The target is a DUF1311 domain-containing protein from Acinetobacter: MKKIVLLGICLASSLTFAAGQDTDACNELADLAAAVMQQRQDGVPLETQERIALEFEDESKALYEEIVQASYEQPIYRTDLVKQQSVEKIRKQYFELCMAAEKVH

The starting binder is a nanobody, numbered sequentially along its chain: QVQLVESGGGSVQAGGSLRLSCVASGDTSSIRLMGWFRQAPGKEREGVAALRTVSRVTYYADSVKGRFTVSLDNAKNTVYLQMNSLKPEDTALYYCAAIAERLTSGGESVLDDYWGQGTQVTVSA

Structure prediction before any mutation:
């Protein structure tokens, strides 16, 4: 799933963006957020993320762009440990936000 | 710290409309999710609608989809619930809720829940 999302093409069909969905959907959204932060920490330029966002439509695109904004507001950290911590932090945040929204369903 | 104040509740006949408002104050820039819950007498509190504040992605319970619309006026820090085609089953105490981000002293990001006092909506047959 993460590797498919990183390739960017044909991957919209393999993602279930959570509109307040179950735990599996929230794990998928959290994994997407983690992947985007990992790419930020690996030095992937914002322009690459802007091209990937074009593969999504409507609410999925808006949510992807939100994740990109959140990730790219952070610096590229110097050590592998802090890079990994930033990836885990954004994953946890997006999982928890998704689960909170799930309570609406 | 975030405070939420609801308004706009009242009584209407079935088929009518109401618009609820929830004004947020305090550390409003930390809010990531805003929404509406309701509780009818003898029932558990249930989610109605929610909105992510950054992406504006919205969520609706199946029972209200197509009839209710959640929206945000960022300049006024106000979330609205437009309720159309109201049914007696929509009668409940409606609560505004928000999820806000806070940084701990250790640099950890945590999410806190905030709730309003509720506003009554009554729909007569």
């Amino acid at each position: 799933m993460k590797k498919i999302v990183l390739l960017g093409i044909c991957l919209a069909s393999s993602l279930t963006f959570a509109a307040g969905q179950d735990t599996d959907a929230c794990n998928e959204l959290a994994d997407l957020a983690a992947a985007v932060m990992q790419q930020r920490q690996d030095g992937v330029p914002l322009e690459t993320q802007e091209r990937i966002a074009l593969e999504f439509e409507d609410e999925s695109k808006a949510l992807y762009e939100e994740i990109v904004q959140a990730s790219y507001e952070q610096p590229i950290y110097r050590t592998d440990l802090v890079k990994q911590q930033s990836v885990e932090k954004i994953r946890k945040q997006y999982f928890e936000l998704c689960m909170a929204a799930e309570k609406v369903h | 710290q975030v405070q939420l104040v609801e308004s706009g509740g009242g009584s209407v006949q079935a088929g009518g409309s109401l618009r609820l408002s929830c004004v947020a104050s305090g550390d409003t820039s930390s809010i990531r999710l805003m929404g509406w819950f309701r509780q009818a007498p003898g029932k558990e509190r249930e989610g109605v609608a929610a909105l992510r504040t950054v992406s504006r992605v919205t969520y609706y319970a199946d029972s209200v989809k197509g009839r209710f619309t959640v929206s945000l006026d960022n300049a006024k820090n106000t979330v609205y619930l437009q309720m159309n085609s109201l049914k007696p089953e929509d009668t409940a105490l409606y609560y505004c809720a928000a999820i806000a981000e806070r940084l701990t002293s250790g640099g950890e990001s945590v999410l806190d829940d905030y709730w309003g006092q509720g506003t009554q909506v009554t729909v007569s047959a």

All structures and mutational effects described here are computed predictions, not measurements.

## Design 1

S55A+V57R changes two residues in the binder's CDR2. S55 lies against the target's A62 and E66, hydrogen-bonding to E66, while V57 rests on the target's E59 and L63. The predicted result is a large loss in affinity, so the starting nanobody remains the parent sequence. No reliable binding mode emerges. Alanine lacks the serine hydroxyl, and arginine may be too long for a small nonpolar contact; either could be responsible.

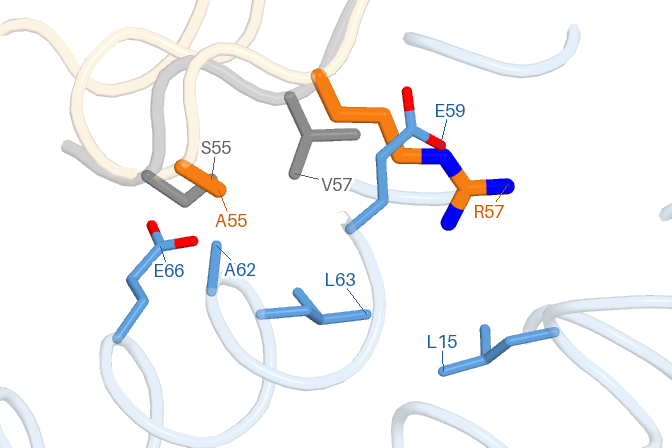
V57R and S55A near the target's E59, A62, L63 and E66, with old side chains gray, new ones orange and target residues blue. Each close-up shows one of several predicted models, with close polar atoms joined by dashes; only those that persist from model to model count as bonds in the text.

## Design 2

L33W+R52Y+E101S spans all three CDRs. On the target, L33 touches A100 and A101, R52 leans on L63 and forms a salt bridge with E66, and E101 hydrogen-bonds to Q93. Computed binding is much weaker, and the parent sequence stays. The nanobody cannot be placed with confidence. Losing the salt bridge is a plausible cause, though tryptophan's bulk or serine's short reach could contribute.

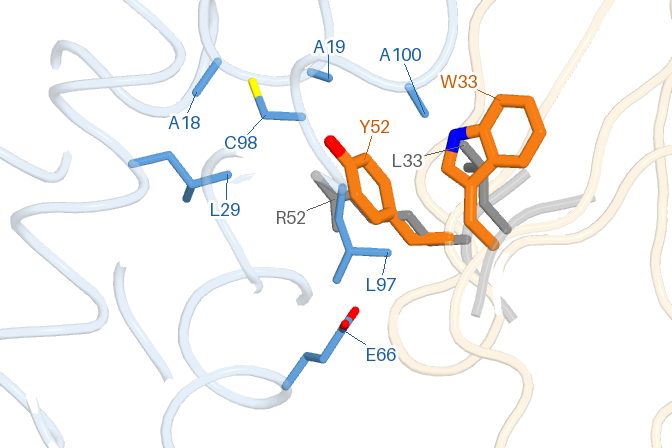
R52Y and L33W beside the target's E66, L97 and A100.

## Design 3

R52Y+S55N replaces both CDR2 residues that make polar bonds to the target's E66. The prediction is strongly unfavorable, and the pair is dropped. The complex is again uncertain. Both new side chains can donate hydrogen bonds, but probably cannot reproduce the charge and geometry of arginine and serine around that carboxylate.

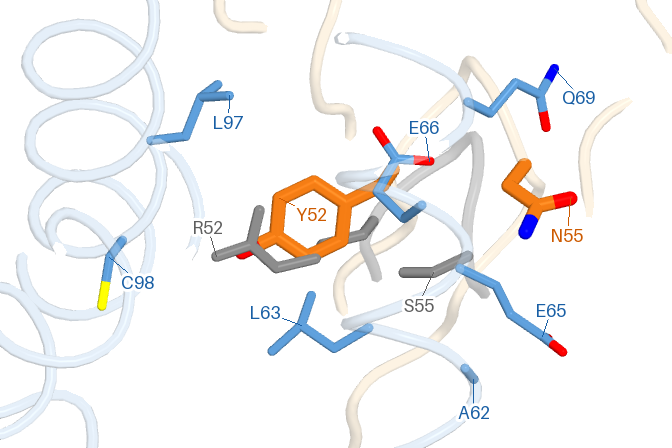
R52Y and S55N with the target's A62, L63 and E66.

## Design 4

V57I+Y59K also lies in CDR2, where V57 touches the target's E59 and L63, and Y59 covers its A19, A101 and V104. Our model estimates that the pair boosts binding, and this becomes the parent sequence. I57 now reaches the target's A62 as well. K59 keeps the V104 contact and adds a hydrogen bond to that residue's backbone, while the binder's I99 loses touch with the target's A100. A fuller nonpolar fit and a new polar anchor could both help.

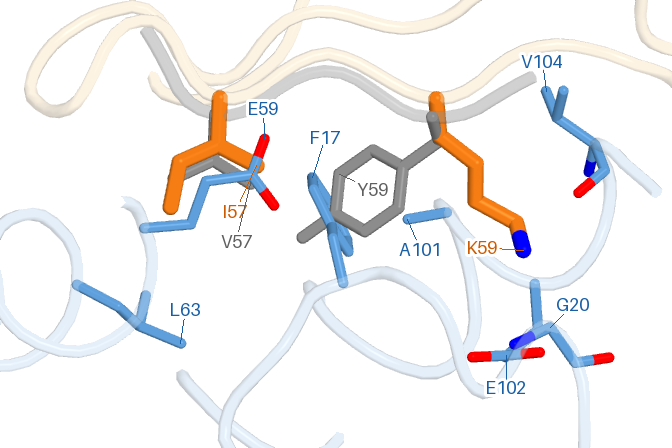
Y59K and V57I among the target's E59, L63, A101 and V104.

## Design 5

S55G+K59R alters the binder's serine at the target's E66 and its lysine at the target's V104. Predicted affinity falls sharply, and the parent sequence is kept. There is no dependable structure to inspect. Glycine removes the hydroxyl and may loosen the loop, while arginine keeps the charge but may not fit where lysine does.

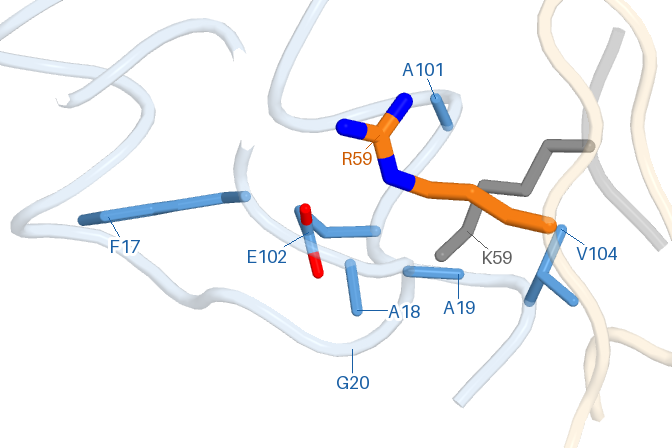
K59R near the target's G20, E102 and V104.

## Design 6

S55D+I57V+S109Y combines two CDR2 changes with one in CDR3. S55 bonds to the target's E66, I57 touches its E59, A62 and L63, and S109 lies against its K89 and hydrogen-bonds to its Q93. Binding is computed to be far weaker, so none is retained. The placement is unreliable, but an aspartate beside E66 should be repelled. Valine was tolerated at 57 in the starting nanobody, making it a less likely culprit.

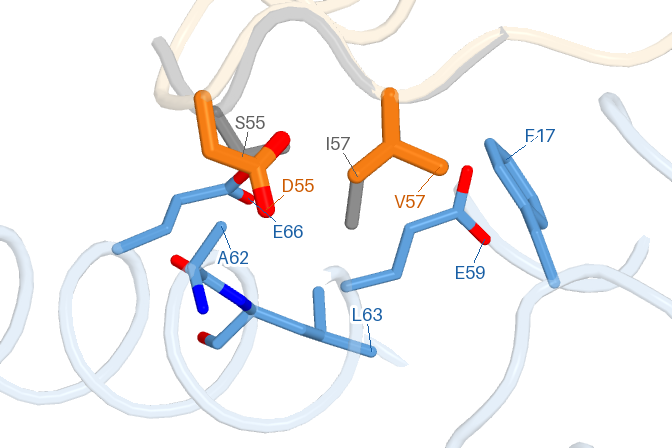
S55D and I57V overlaid on the parent's pose, near the target's A62, L63 and E66.

## Design 7

I57R+K59Y+S109V changes the binder residues that meet the target at L63, V104 and K89/Q93, respectively. The computed verdict is strongly unfavorable, leaving the parent sequence in place. No convincing complex forms. As in design 1, arginine may suit position 57 poorly despite the target's nearby E59, but the hydrogen-bonding side chains at 59 and 109 are replaced too.

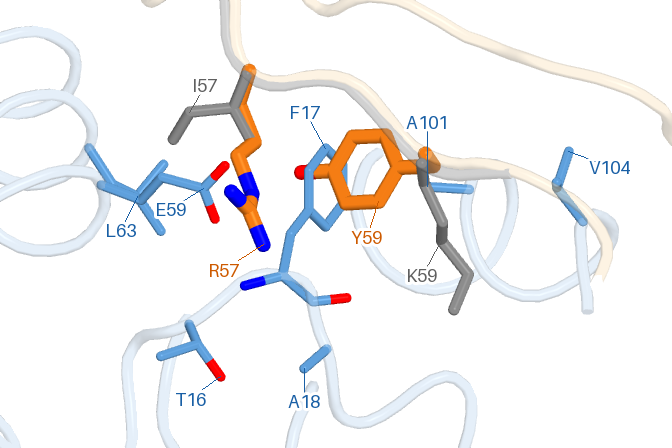
K59Y and I57R overlaid on the parent's pose, near the target's E59, L63 and V104.

## Design 8

R52A+L111V shortens two binder side chains: R52, which pairs with the target's E66, and CDR3's L111, which lies across its Q93, E96 and L97. Our model estimates greatly diminished binding, and both are discarded. The binding mode is unresolved. Alanine cannot make the salt bridge, and valine probably covers less of the target helix.

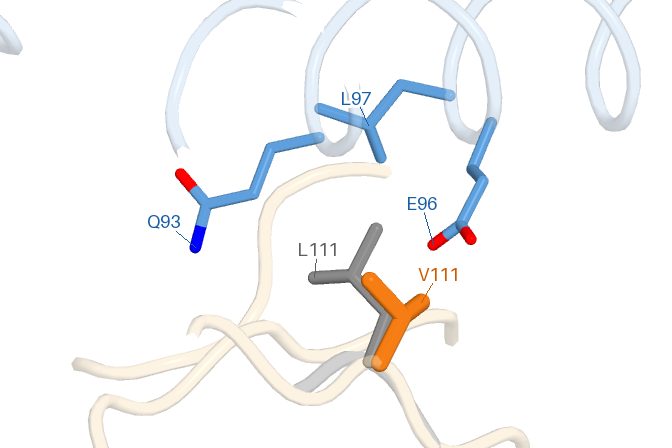
L111V overlaid on the parent's pose, beside the target's Q93, E96 and L97.

## Design 9

In T58S+E101L+L111Q, CDR2's T58 only grazes the target's E59, while in CDR3, E101 hydrogen-bonds to the target's Q93 and L111 covers its Q93, E96 and L97. The variant shows a large predicted loss in affinity and is set aside. S58 makes no stable contact, L101 touches Q93 and L97 without the hydrogen bond, and Q111 merely brushes E96. Swapping the polar and nonpolar roles in CDR3 seems to cost more than it returns.

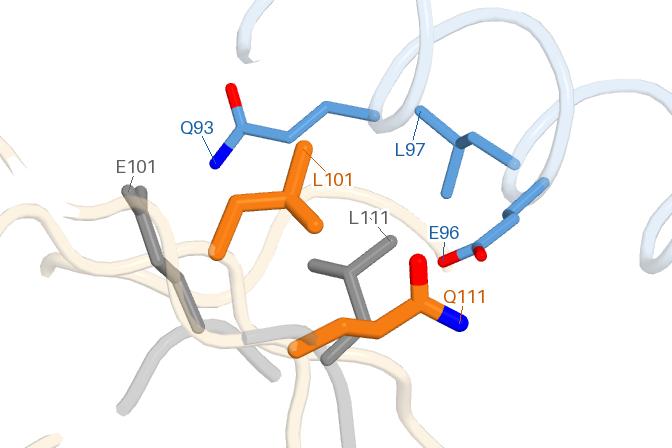
L111Q and E101L against the target's Q93, E96 and L97.

## Design 10

A50V+D112A changes a CDR2 alanine that just reaches the target's V104 and a CDR3 aspartate with no persistent target contact. Computed binding is tighter, making this the new parent sequence. V50 sits against the target's A101 and V104, plausibly filling space that alanine left open. A112 still makes no stable contact, although removing a negative charge near an acidic target could help indirectly.

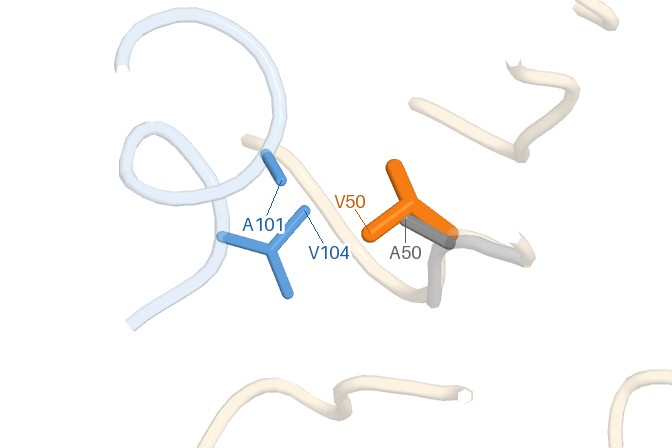
A50V beside the target's A101 and V104.

## Design 11

V50A+K59Y restores two starting residues in CDR2. In the parent sequence, V50 touches the target's A101 and V104, and K59 bonds to the V104 backbone and now also forms a salt bridge with the target's E102. The predicted effect is unfavorable, so V50 and K59 stay. A50 hardly reaches V104, and Y59 rests on the target's A18, A101 and V104 without either polar bond. Both changes may contribute.

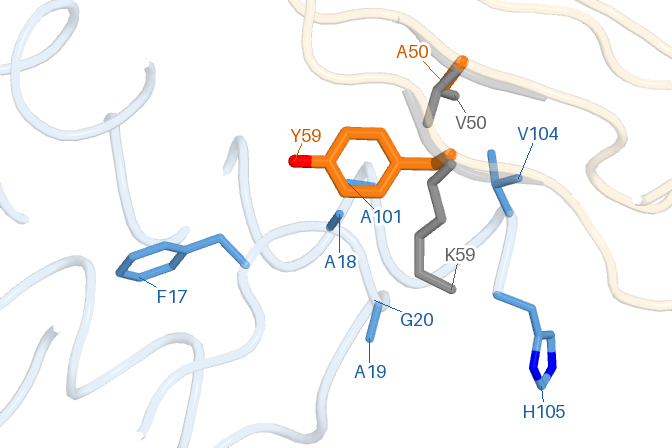
K59Y and V50A near the target's A18, A101 and V104.

## Design 12

R32K+L33M+G106S alters CDR1, where R32 touches the target's L97 and L33 its A100 and A101, plus a CDR3 glycine with no steady target contact. Our model estimates improved binding, and all three enter the parent sequence. K32 stays on L97, M33 shifts onto L97 too, and S106 gains no lasting contact. Flexible side chains may settle well around that leucine, but the contacts do not clearly explain the gain.

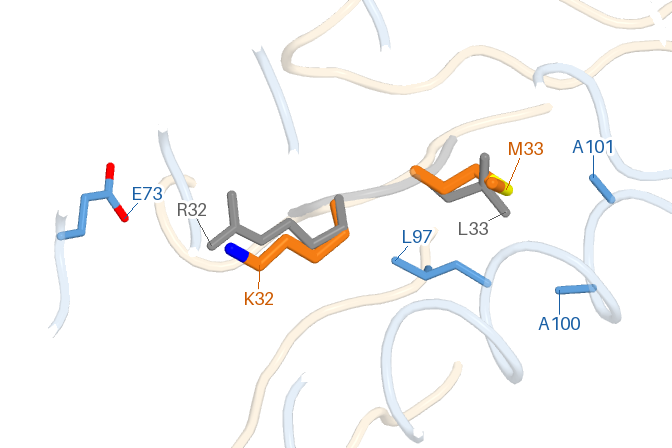
L33M and R32K near the target's L97, A100 and A101.

## Design 13

S55R+I57F enlarges the CDR2 serine bonded to the target's E66 and the isoleucine resting on its E59 and L63. Predicted affinity drops steeply, and the parent sequence stands. R55 forms a salt bridge with the target's E65 but no longer hydrogen-bonds to E66. Both F57 and the binder's R52 lose the target's L63, while the binder's F37 and G47 pick up its K103. The extra bulk appears to push CDR2 out of position, which the new contacts do not offset.

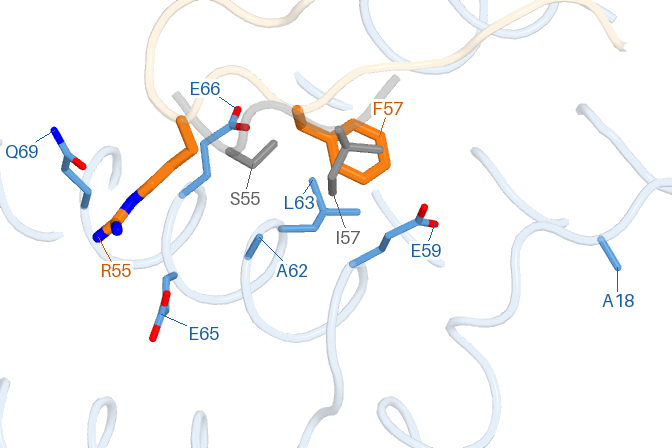
S55R and I57F beside the target's E59, L63, E65 and E66.

## Design 14

S55D+I57F+I99A changes the same two CDR2 residues, along with CDR3's I99, which touches the target's L97. The computation gives much weaker binding, and nothing carries forward. No trustworthy pose is found. Charge repulsion at the target's E66, crowding at 57 and lost cover over L97 are all possible causes.

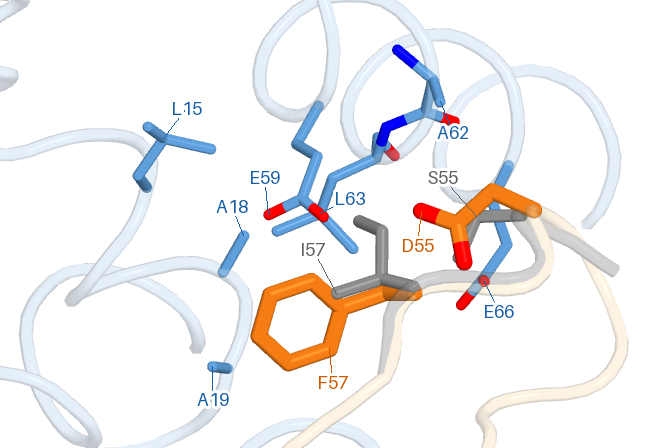
I57F and S55D overlaid on the parent's pose, near the target's E59, L63 and E66.

## Design 15

R52Q+K59E replaces two positive residues in CDR2. R52 pairs with the target's E66, while K59 pairs with its E102 and hydrogen-bonds to the backbone of its G20 and V104. The predicted effect is highly unfavorable, so the parent sequence is unchanged. The complex is poorly defined. Neither salt bridge can survive, and glutamate at 59 would likely face a like charge and backbone carbonyls it cannot donate to.

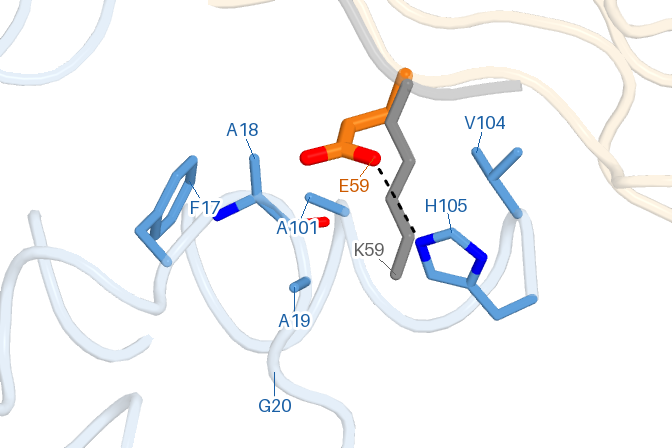
K59E near the target's G20, A101 and V104.

## Design 16

M33E+R52K changes the CDR1 methionine on the target's L97 and the CDR2 arginine at its L63 and E66. Our model estimates severely diminished binding, and the pair is rejected. The nanobody's position is uncertain. Glutamate is a poor partner for leucine, and lysine may lack arginine's reach and bonding geometry, but this design cannot separate the two effects.

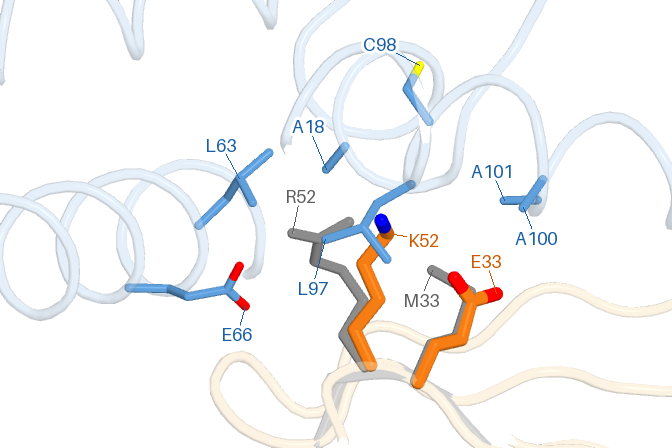
R52K and M33E overlaid on the parent's pose, near the target's L63, E66 and L97.

## Design 17

V54I+K59Y+L111F alters V54, which touches the target's E66; K59, anchored at its G20, E102 and V104; and L111, on its Q93 and L97. A large loss in affinity is predicted, and the parent sequence remains. I54 keeps its contact, F111 adds the target's E96, and I57 gains its A62. However, Y59 touches only the target's A101, which V50 loses. The missing lysine bonds probably matter, as in design 11, though the two other enlarged side chains may share the blame.

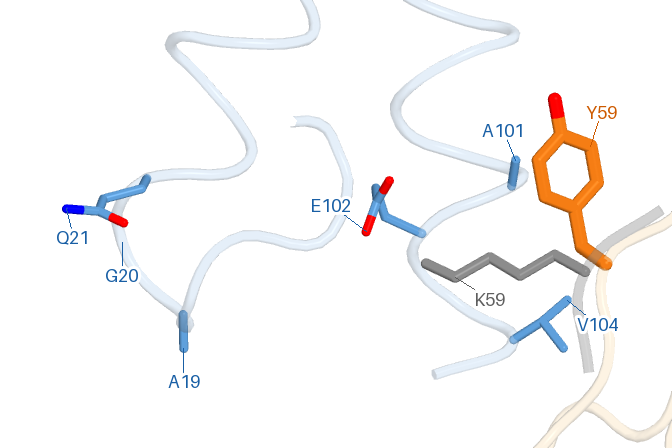
K59Y among the target's G20, A101, E102 and V104.

## Design 18

R52Y+K59V+E101Y replaces three charged binder residues, paired respectively with the target's E66, E102 and K89; E101 also hydrogen-bonds to the target's Q93. Computed binding is far weaker, and the mutations are dropped. No credible arrangement emerges, consistent with removing three salt bridges at once.

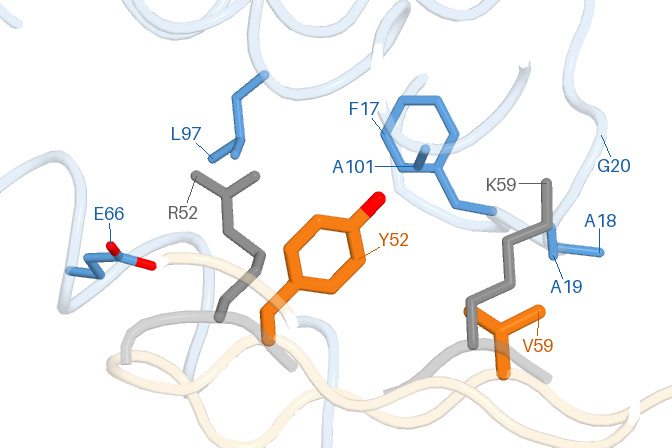
K59V and R52Y near the target's G20, E66 and A101.

## Design 19

T58V+L111Y changes CDR2's T58, which has no stable target contact, and CDR3's L111, on the target's Q93 and L97. The predicted effect is unfavorable, and the parent sequence is retained. V58 grazes the target's E59, and Y111 adds its E96 while keeping both earlier contacts. The contacts do not explain the loss, though a ring may fit this helix less well than leucine.

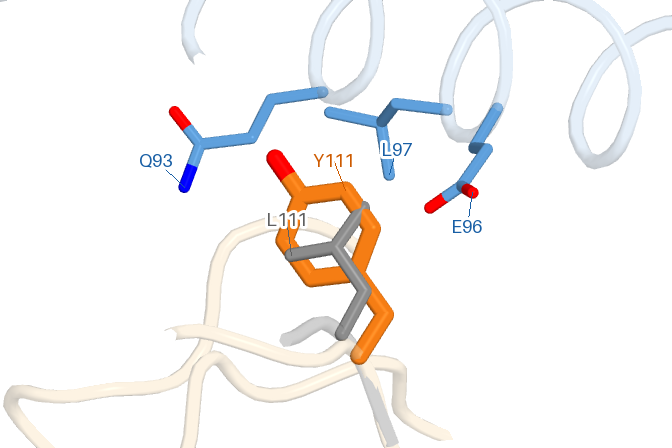
L111Y against the target's Q93, E96 and L97.

## What the predictions favor

The best sequence is design 12, which carries R32K+L33M+A50V+V57I+Y59K+G106S+D112A. Its modelled interface is confident, and its predicted binding is far better than that of the starting nanobody.

Final sequence: QVQLVESGGGSVQAGGSLRLSCVASGDTSSIKMMGWFRQAPGKEREGVAVLRTVSRITKYADSVKGRFTVSLDNAKNTVYLQMNSLKPEDTALYYCAAIAERLTSSGESVLADYWGQGTQVTVSA

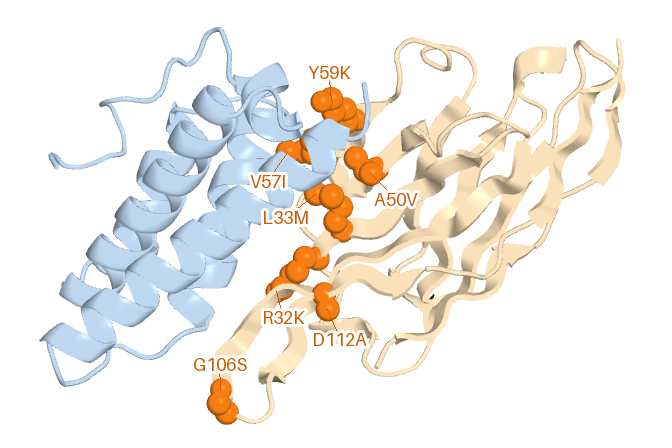
The final complex, with the target pale blue, the binder pale orange and side chains that differ from the start as orange spheres.

No mutation was tried alone, so the preferences at each position are inferences. The predictions favor a CDR2 that holds the target's E66 with arginine at 52 and a small hydroxyl-bearing serine at 55; every design altering either fared far worse. They also favor lysine at binder position 59, serving the target's E102 and the backbone of G20 and V104. In CDR3, glutamate at 101 complements the target's K89 and Q93, with S109 alongside.

Around these polar anchors, the predictions favor moderately sized aliphatic side chains: valine at 50 against the target's A101 and V104, isoleucine at 57 against its L63, and the binder's K32, M33, I99 and L111 gathered around its L97. They argue against acidic residues at binder positions 33, 55 and 59, arginine at 57, aromatic rings at 52, 57, 59 and 111, and shorter or polar replacements for L111.